The starting design is an antibody Fv that sits against the loops and helical surface of a bacterial HicA family toxin, from a type II toxin-antitoxin system. Nothing here comes from experiment: the structures and binding effects are all computational predictions.

Target sequence: MSKFDKLVKRILDGQSISYKEAETLLKKMGFDLRIRGSHHVFSKPDHERNVSLKIRNQLLSYQIRLLQEVLKDHGY

Starting design: VH: QVQLVQSGAEVKKPGASVKVSCKASGYTFTRHYIHWVRQAPGQGLEWMGWIIIYSGKTNYAQKVQGRVTMTADTSTSTAYMDLRSLRSDDTAVYYCARHRPNSGMDVWGQGTTVTVSS VL: DIVMTQTPLSLSVTPGQPASISCKSSQSLVFRSGNTYLYWYLQKPGQPPQLLIYEVSNRASGVPDRFSGSGSGTDFTLKISRVEAEDVGIYYCMQTLGYPRTFGQGTKVEIK

A model of the two together, with the target as the first chain:
């Protein structure tokens, strides 16, 4: 099981992850990062729902749920 | 399992409108895009536009801008493409296709033949 | 518009022999993330198009490994290592980086 696959499983199981782990995941999924104030905004051409995160050592539950939705959008 | 089923063939006169339906099953309809692609007889594929189901946001190819409306009914899991002011060169097979991020148009409907003739 | 140009437009192949189709885009298909938004579709006779290859080189589910995609930037290739009768049809490349989304003209592959 790859490092990426393990991270996907943690998110789908509802486990918290760090901002750095989320950034790594989203970049591997093809998102580009732009910083707008305190928000890190991830976007790509074939996913119109942008992903906006604040830097945290552990992401909040609503942020984990957002990442779960993004994973589901990609067929996970 | 995942399936897009389109409405039947249509014969129309120039100046009329046509509305093609595309019913989705086997996946969460609101999660993905639906593209519309057409193919004139003996010709290649032409992208017409897409609709993002959860928001209703659309993007239309310039060639059909002003004559096309793409909509969706989430209660019936059905997407629609309405093409107005039909011309003979709108004669084509019209396809709907589901777009999944990073995977492209991975599921296509069977196609709907629209014939525009006097 | 991003213009997609396929060569050849028609290809007649002896069964079991390789086939190669070129697709060139009028501008780079590389997004800032490094992903390249180039896709290949096959339309078999009397059928809707089906996805073969996504993002240059990734085979879609159920696509045999005799199909491979390669390329970068503006120059892309689809290869069939050993053509079989079921491979006949029209092959299209497509880009999804820019609007409108555009297809190549198609390459008809026939068995000789």

Binder residues carry HC or LC, for heavy or light chain, and all others belong to the target. Numbering runs sequentially along each chain rather than following an antibody scheme.

HC Y33, HC W50, HC I52 and HC K57 surround the target's E48, while HC R31 reaches E69 and D73 on a helix. HC P101 and HC N102 meet the loop running through K44, D46 and H47. The light chain covers G30, D32 and P45. This design is our first reference, and any variant that improves on the reference takes its place.

HC H99K changes a CDR-H3 histidine that only grazes D46. What it does, basically, is boost predicted binding, and the variant becomes the reference. The lysine forms a salt bridge with D46, probably because it is longer and more reliably positive than histidine. The gain comes even though HC R31 now sits near the like charges of R49 and K72.

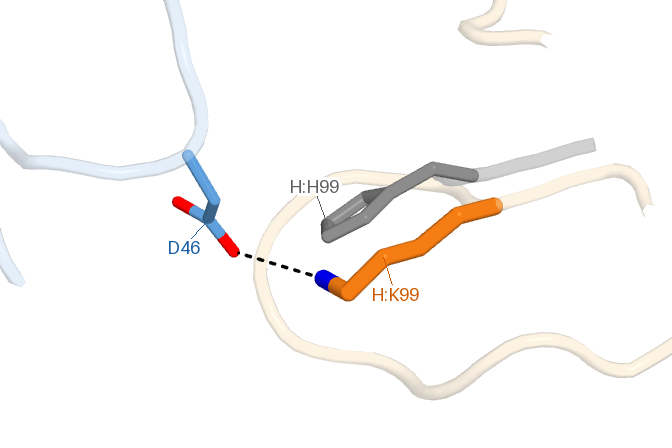
HC H99K beside target D46, with the old side chain in gray, the new one in orange and target residues in blue. Throughout, dashed lines are the polar contacts of just the one model drawn; only those that persist from model to model count as bonds in the text.

LC S33T replaces a CDR-L1 serine that rests against G30 and hydrogen-bonds to its backbone. The replacement likely disfavors complex formation in the model, so it is dropped. Threonine leans on D32 instead, suggesting that its extra methyl group spoils the close approach to G30.

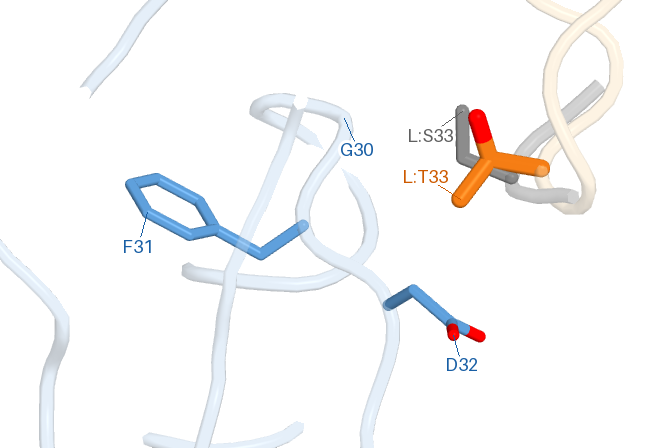
LC S33T with target G30, F31 and D32.

Consider HC R31S + HC K57F. The CDR-H1 arginine forms salt bridges with E69 and D73 and touches K72, while the CDR-H2 lysine lies against E48. Relative to the reference, predicted affinity is sharply lowered. Neither new residue keeps a stable contact. Removing positive charges from an acidic surface is a plausible cause, though the two effects cannot be separated.

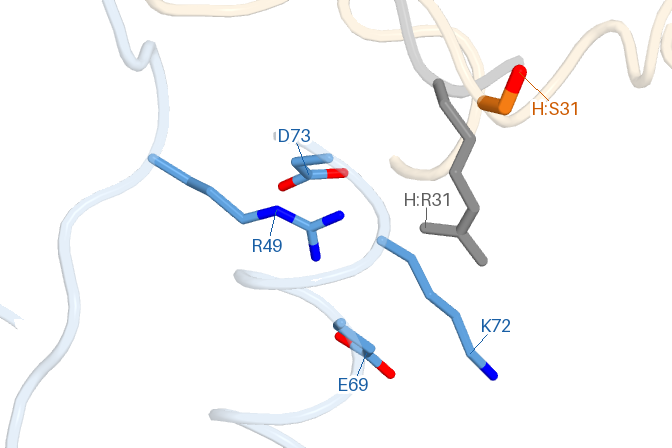
HC R31S with target R49, E69, K72 and D73.

LC L97V shortens a CDR-L3 leucine that just brushes P45. What it does, basically, is cut predicted binding severely. The model no longer places the binder with confidence, and such a light original contact does not explain so large a loss.

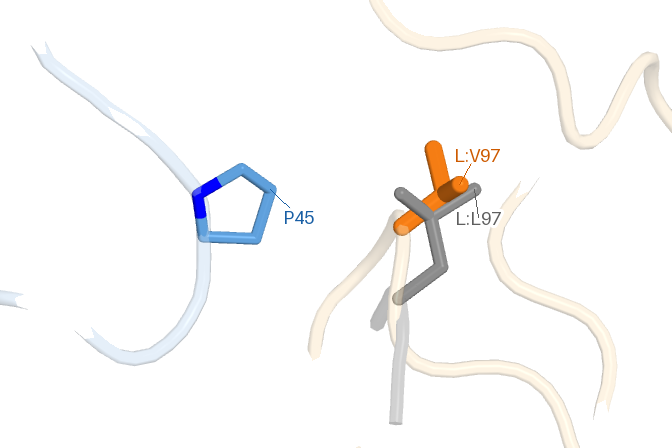
LC L97V with target P45.

HC R31D reverses the charge of the arginine that pairs with E69 and D73. It is predicted to disfavor complex formation. Aspartate only skims K72 and D73, probably being too short and of the wrong charge for the acidic pair. Elsewhere, LC Y39 gains a hydrogen bond to D46, but HC N102 lets go of M29 and H74.

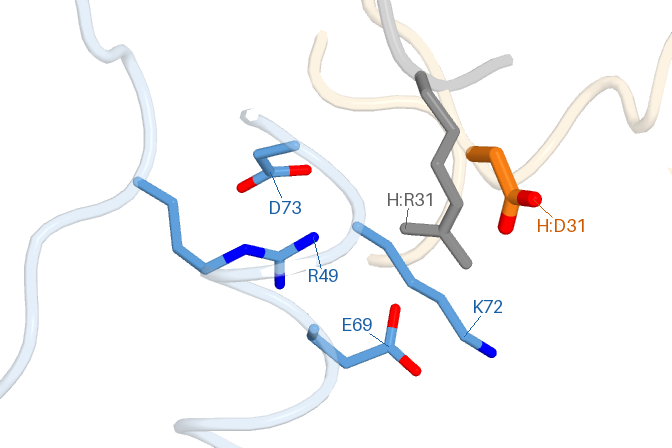
HC R31D with target R49, E69, K72 and D73.

Consider LC R32I, in CDR-L1, where the arginine forms a salt bridge with target D32 while sitting near the positive R34. Computed affinity falls far below the reference. No reliable binding arrangement emerges, perhaps because isoleucine offers D32 neither a charge nor a hydrogen bond.

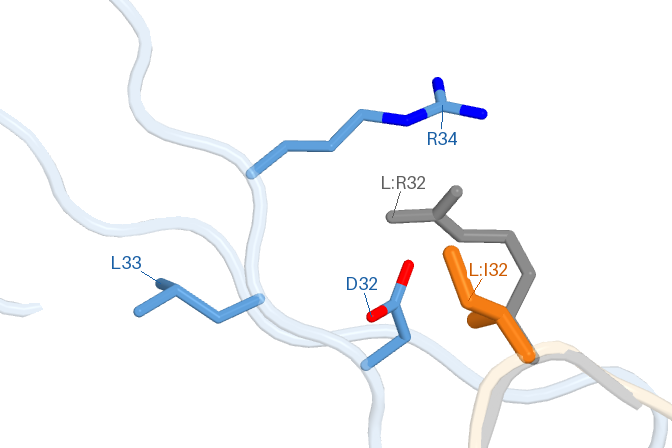
LC R32I with target D32, L33 and R34.

HC S55K + HC P101E changes a CDR-H2 serine with no lasting contact and a CDR-H3 proline nestled against H47, D73 and H74. What the pair does, basically, is reduce predicted binding greatly. The lysine bridges to E48, close to the positive R49, and the glutamate bridges to K44 and touches D46 and H74. New hydrogen bonds appear elsewhere, but HC R31 loses its bridge to E69. The new charge pairs apparently do not repay the disturbed fit, and either replacement could be responsible.

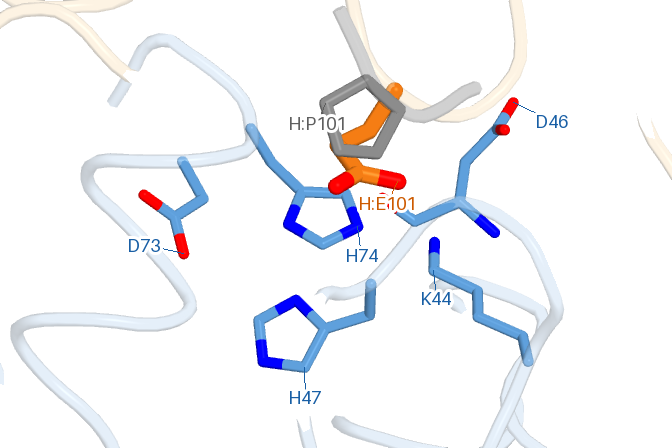
HC P101E with target K44, D46, H47, D73 and H74.

LC R32D puts an acid in place of the arginine paired with target D32. The model indicates that this strongly disfavors complex formation, and it finds no convincing placement. Aspartate might in principle suit nearby R34, but trading a salt bridge for repulsion from D32 probably matters more.

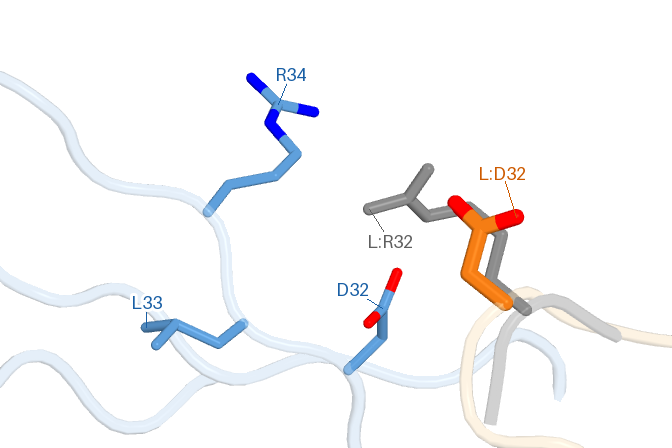
LC R32D with target D32, L33 and R34.

Consider HC P101G, which removes the ring lying against H47, D73 and H74. Relative to the reference, predicted affinity is greatly lowered, and the binder's position becomes uncertain. Proline probably supplies both contact surface and loop stiffness, neither of which glycine can offer.

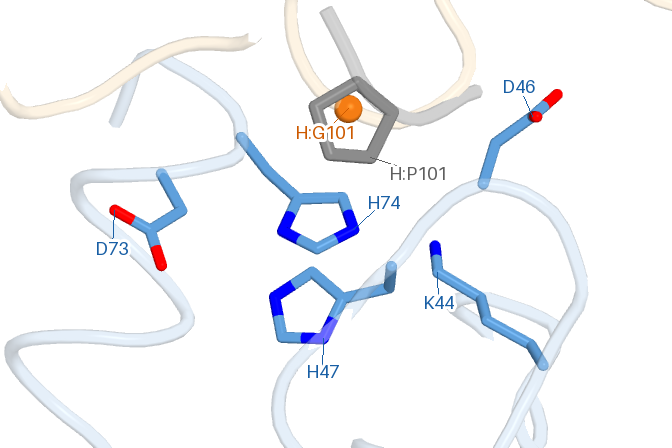
HC P101G with target K44, D46, H47, D73 and H74.

HC R31H replaces the arginine that bridges to E69 and D73 beside the positive R49 and K72. What it does, basically, is improve predicted binding, so it joins HC H99K in the reference. Histidine hydrogen-bonds to E69 and rests against K72 and D73. A mostly neutral ring may suit this patch of mixed charge, avoiding repulsion while keeping contacts that serine and aspartate fail to make.

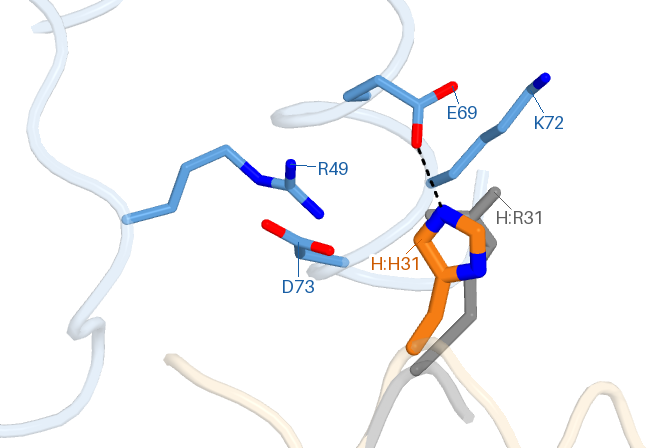
HC R31H with target R49, E69, K72 and D73.

LC S33T is tried on this updated reference, where the serine still holds the G30 backbone. It likely disfavors complex formation, this time by a large predicted margin. Threonine again shifts to D32, while HC H31 loses touch with D73 and HC K57 loses a salt bridge to E48. Giving up G30 looks costly in both backgrounds.

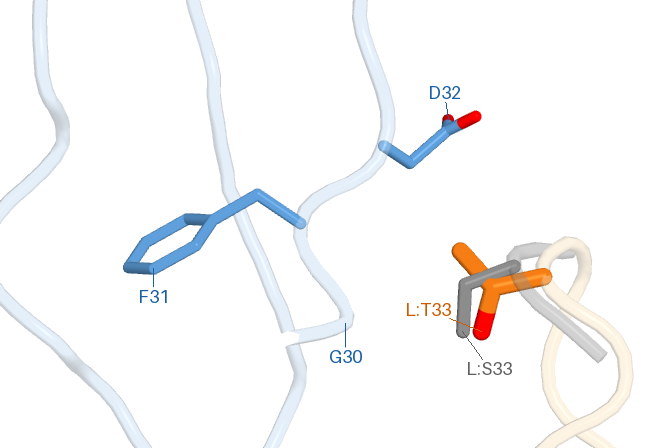
LC S33T with target G30, F31 and D32.

Consider HC I52Y + LC L97F, which enlarges the CDR-H2 isoleucine against E48 and the leucine at the edge of P45. Predicted affinity is neither clearly raised nor lowered, so the reference stays. Tyrosine touches E48 and hydrogen-bonds to R49 and D73, while phenylalanine still hardly reaches P45. HC Y54 gains contact with E69 but loses a hydrogen bond to the R49 backbone. Gains and losses may simply cancel.

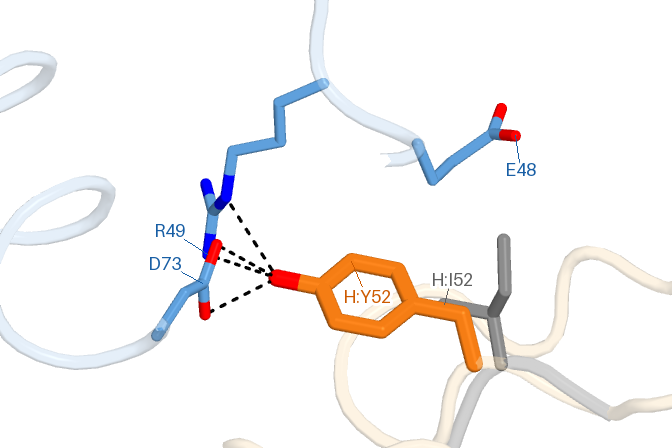
HC I52Y with target E48, R49 and D73.

LC R32G removes the side chain that bridges to target D32. What it does, basically, is weaken predicted binding a great deal. Glycine makes only glancing contact with D32, and neighboring LC S33 loses its hold on G30. The arginine seems to help position this stretch of loop.

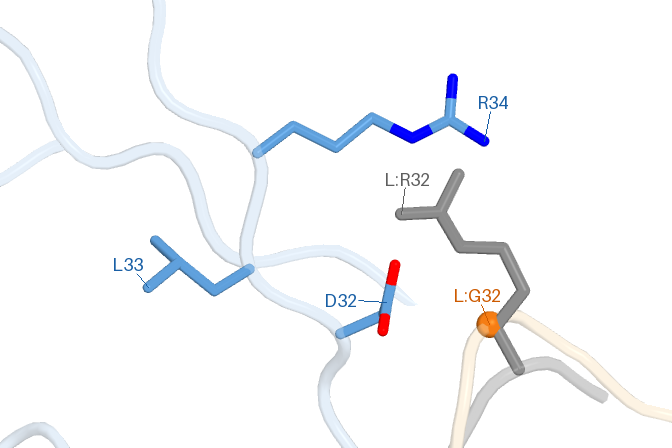
LC R32G with target D32, L33 and R34.

HC I52R + LC R32G combines that same removal of the D32 salt bridge with a change to the isoleucine against E48. The pair is predicted to favor complex formation, and both replacements enter the reference. HC R52 forms salt bridges with E48, E69 and D73, while the glycine remains marginal at D32. HC Y33 gains a hydrogen bond to H47, HC Y54 trades its R49 backbone bond for contact with E69, and HC H31 releases E69 and D73. Since LC R32G alone fares so poorly, the gain points to HC I52R, probably because it ties the acidic loop and helix together.

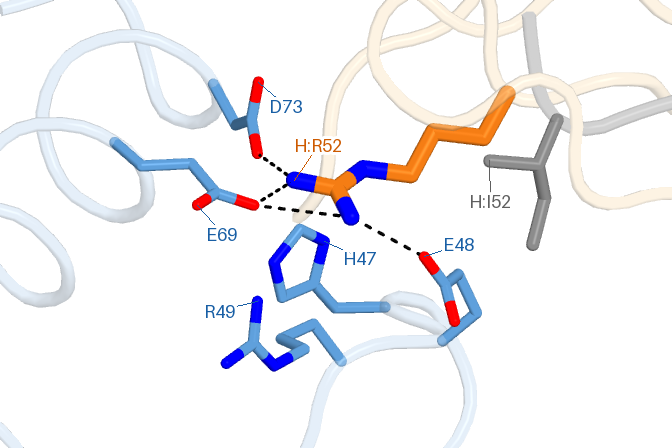
HC I52R with target H47, E48, R49, E69 and D73.

Consider HC N102Q. This CDR-H3 asparagine hydrogen-bonds to K44 and the M29 backbone, touches H74, and bonds to D46 through its own backbone. Relative to the reference, computed affinity is much lower. Glutamine keeps K44 and D46 but loses M29 and H74, suggesting that one extra carbon carries the amide out of position.

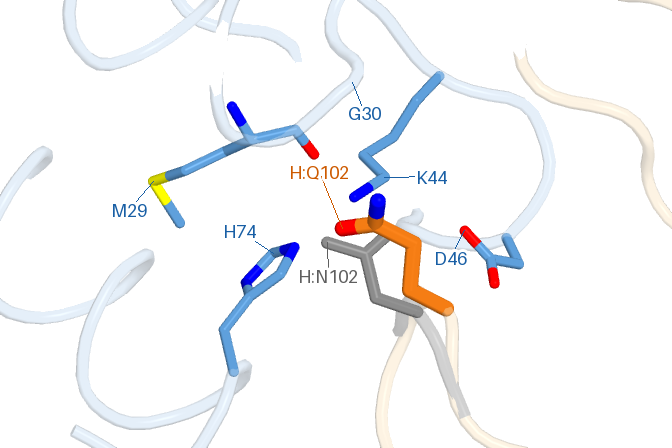
HC N102Q with target M29, G30, K44, D46 and H74.

LC F31R replaces a CDR-L1 ring that spreads across D32, S43, K44 and P45. What it does, basically, is reduce predicted binding drastically, leaving no trustworthy model of the complex. A flexible, charged side chain probably cannot reproduce that broad packing, especially beside the positive K44.

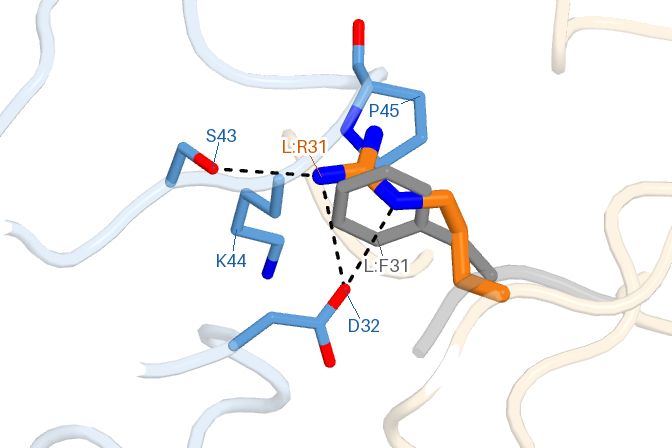
LC F31R with target D32, S43, K44 and P45.

The best design overall carries HC R31H + HC I52R + HC H99K + LC R32G. It is predicted to bind far better than the start, and its interface is modelled with confidence.

Final design: VH: QVQLVQSGAEVKKPGASVKVSCKASGYTFTHHYIHWVRQAPGQGLEWMGWIRIYSGKTNYAQKVQGRVTMTADTSTSTAYMDLRSLRSDDTAVYYCARKRPNSGMDVWGQGTTVTVSS VL: DIVMTQTPLSLSVTPGQPASISCKSSQSLVFGSGNTYLYWYLQKPGQPPQLLIYEVSNRASGVPDRFSGSGSGTDFTLKISRVEAEDVGIYYCMQTLGYPRTFGQGTKVEIK

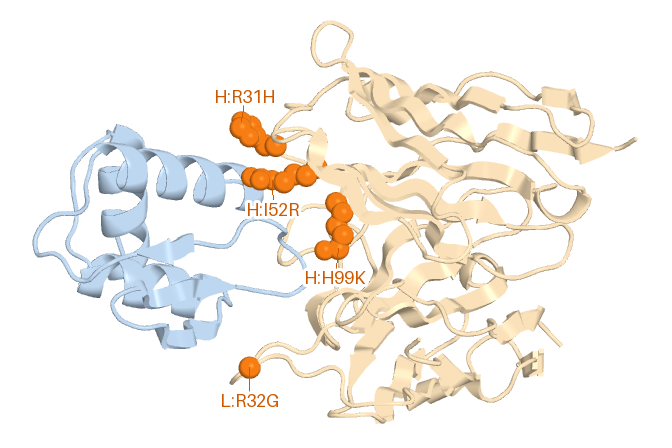
The whole final complex, with the target in pale blue, the binder in pale orange and the side chains that differ from the start as orange spheres.

Against this target, the predictions favor well-placed positive charge: lysine at HC 99 for D46, and arginine at HC 52 for E48, E69 and D73. At HC 31, where the target's own positive residues are close, they prefer histidine to arginine and disfavor aspartate.

They also favor keeping the closely fitted residues: proline at HC 101 against H47 and H74, asparagine at HC 102 between M29 and K44, phenylalanine at LC 31 over K44 and P45, and a small serine at LC 33. Even conservative replacements, such as HC N102Q, LC S33T and LC L97V, carry a predicted cost. At LC 32, arginine beats every lone replacement tried. Glycine succeeds there only alongside HC I52R, and whether keeping both arginines would be better still is untested.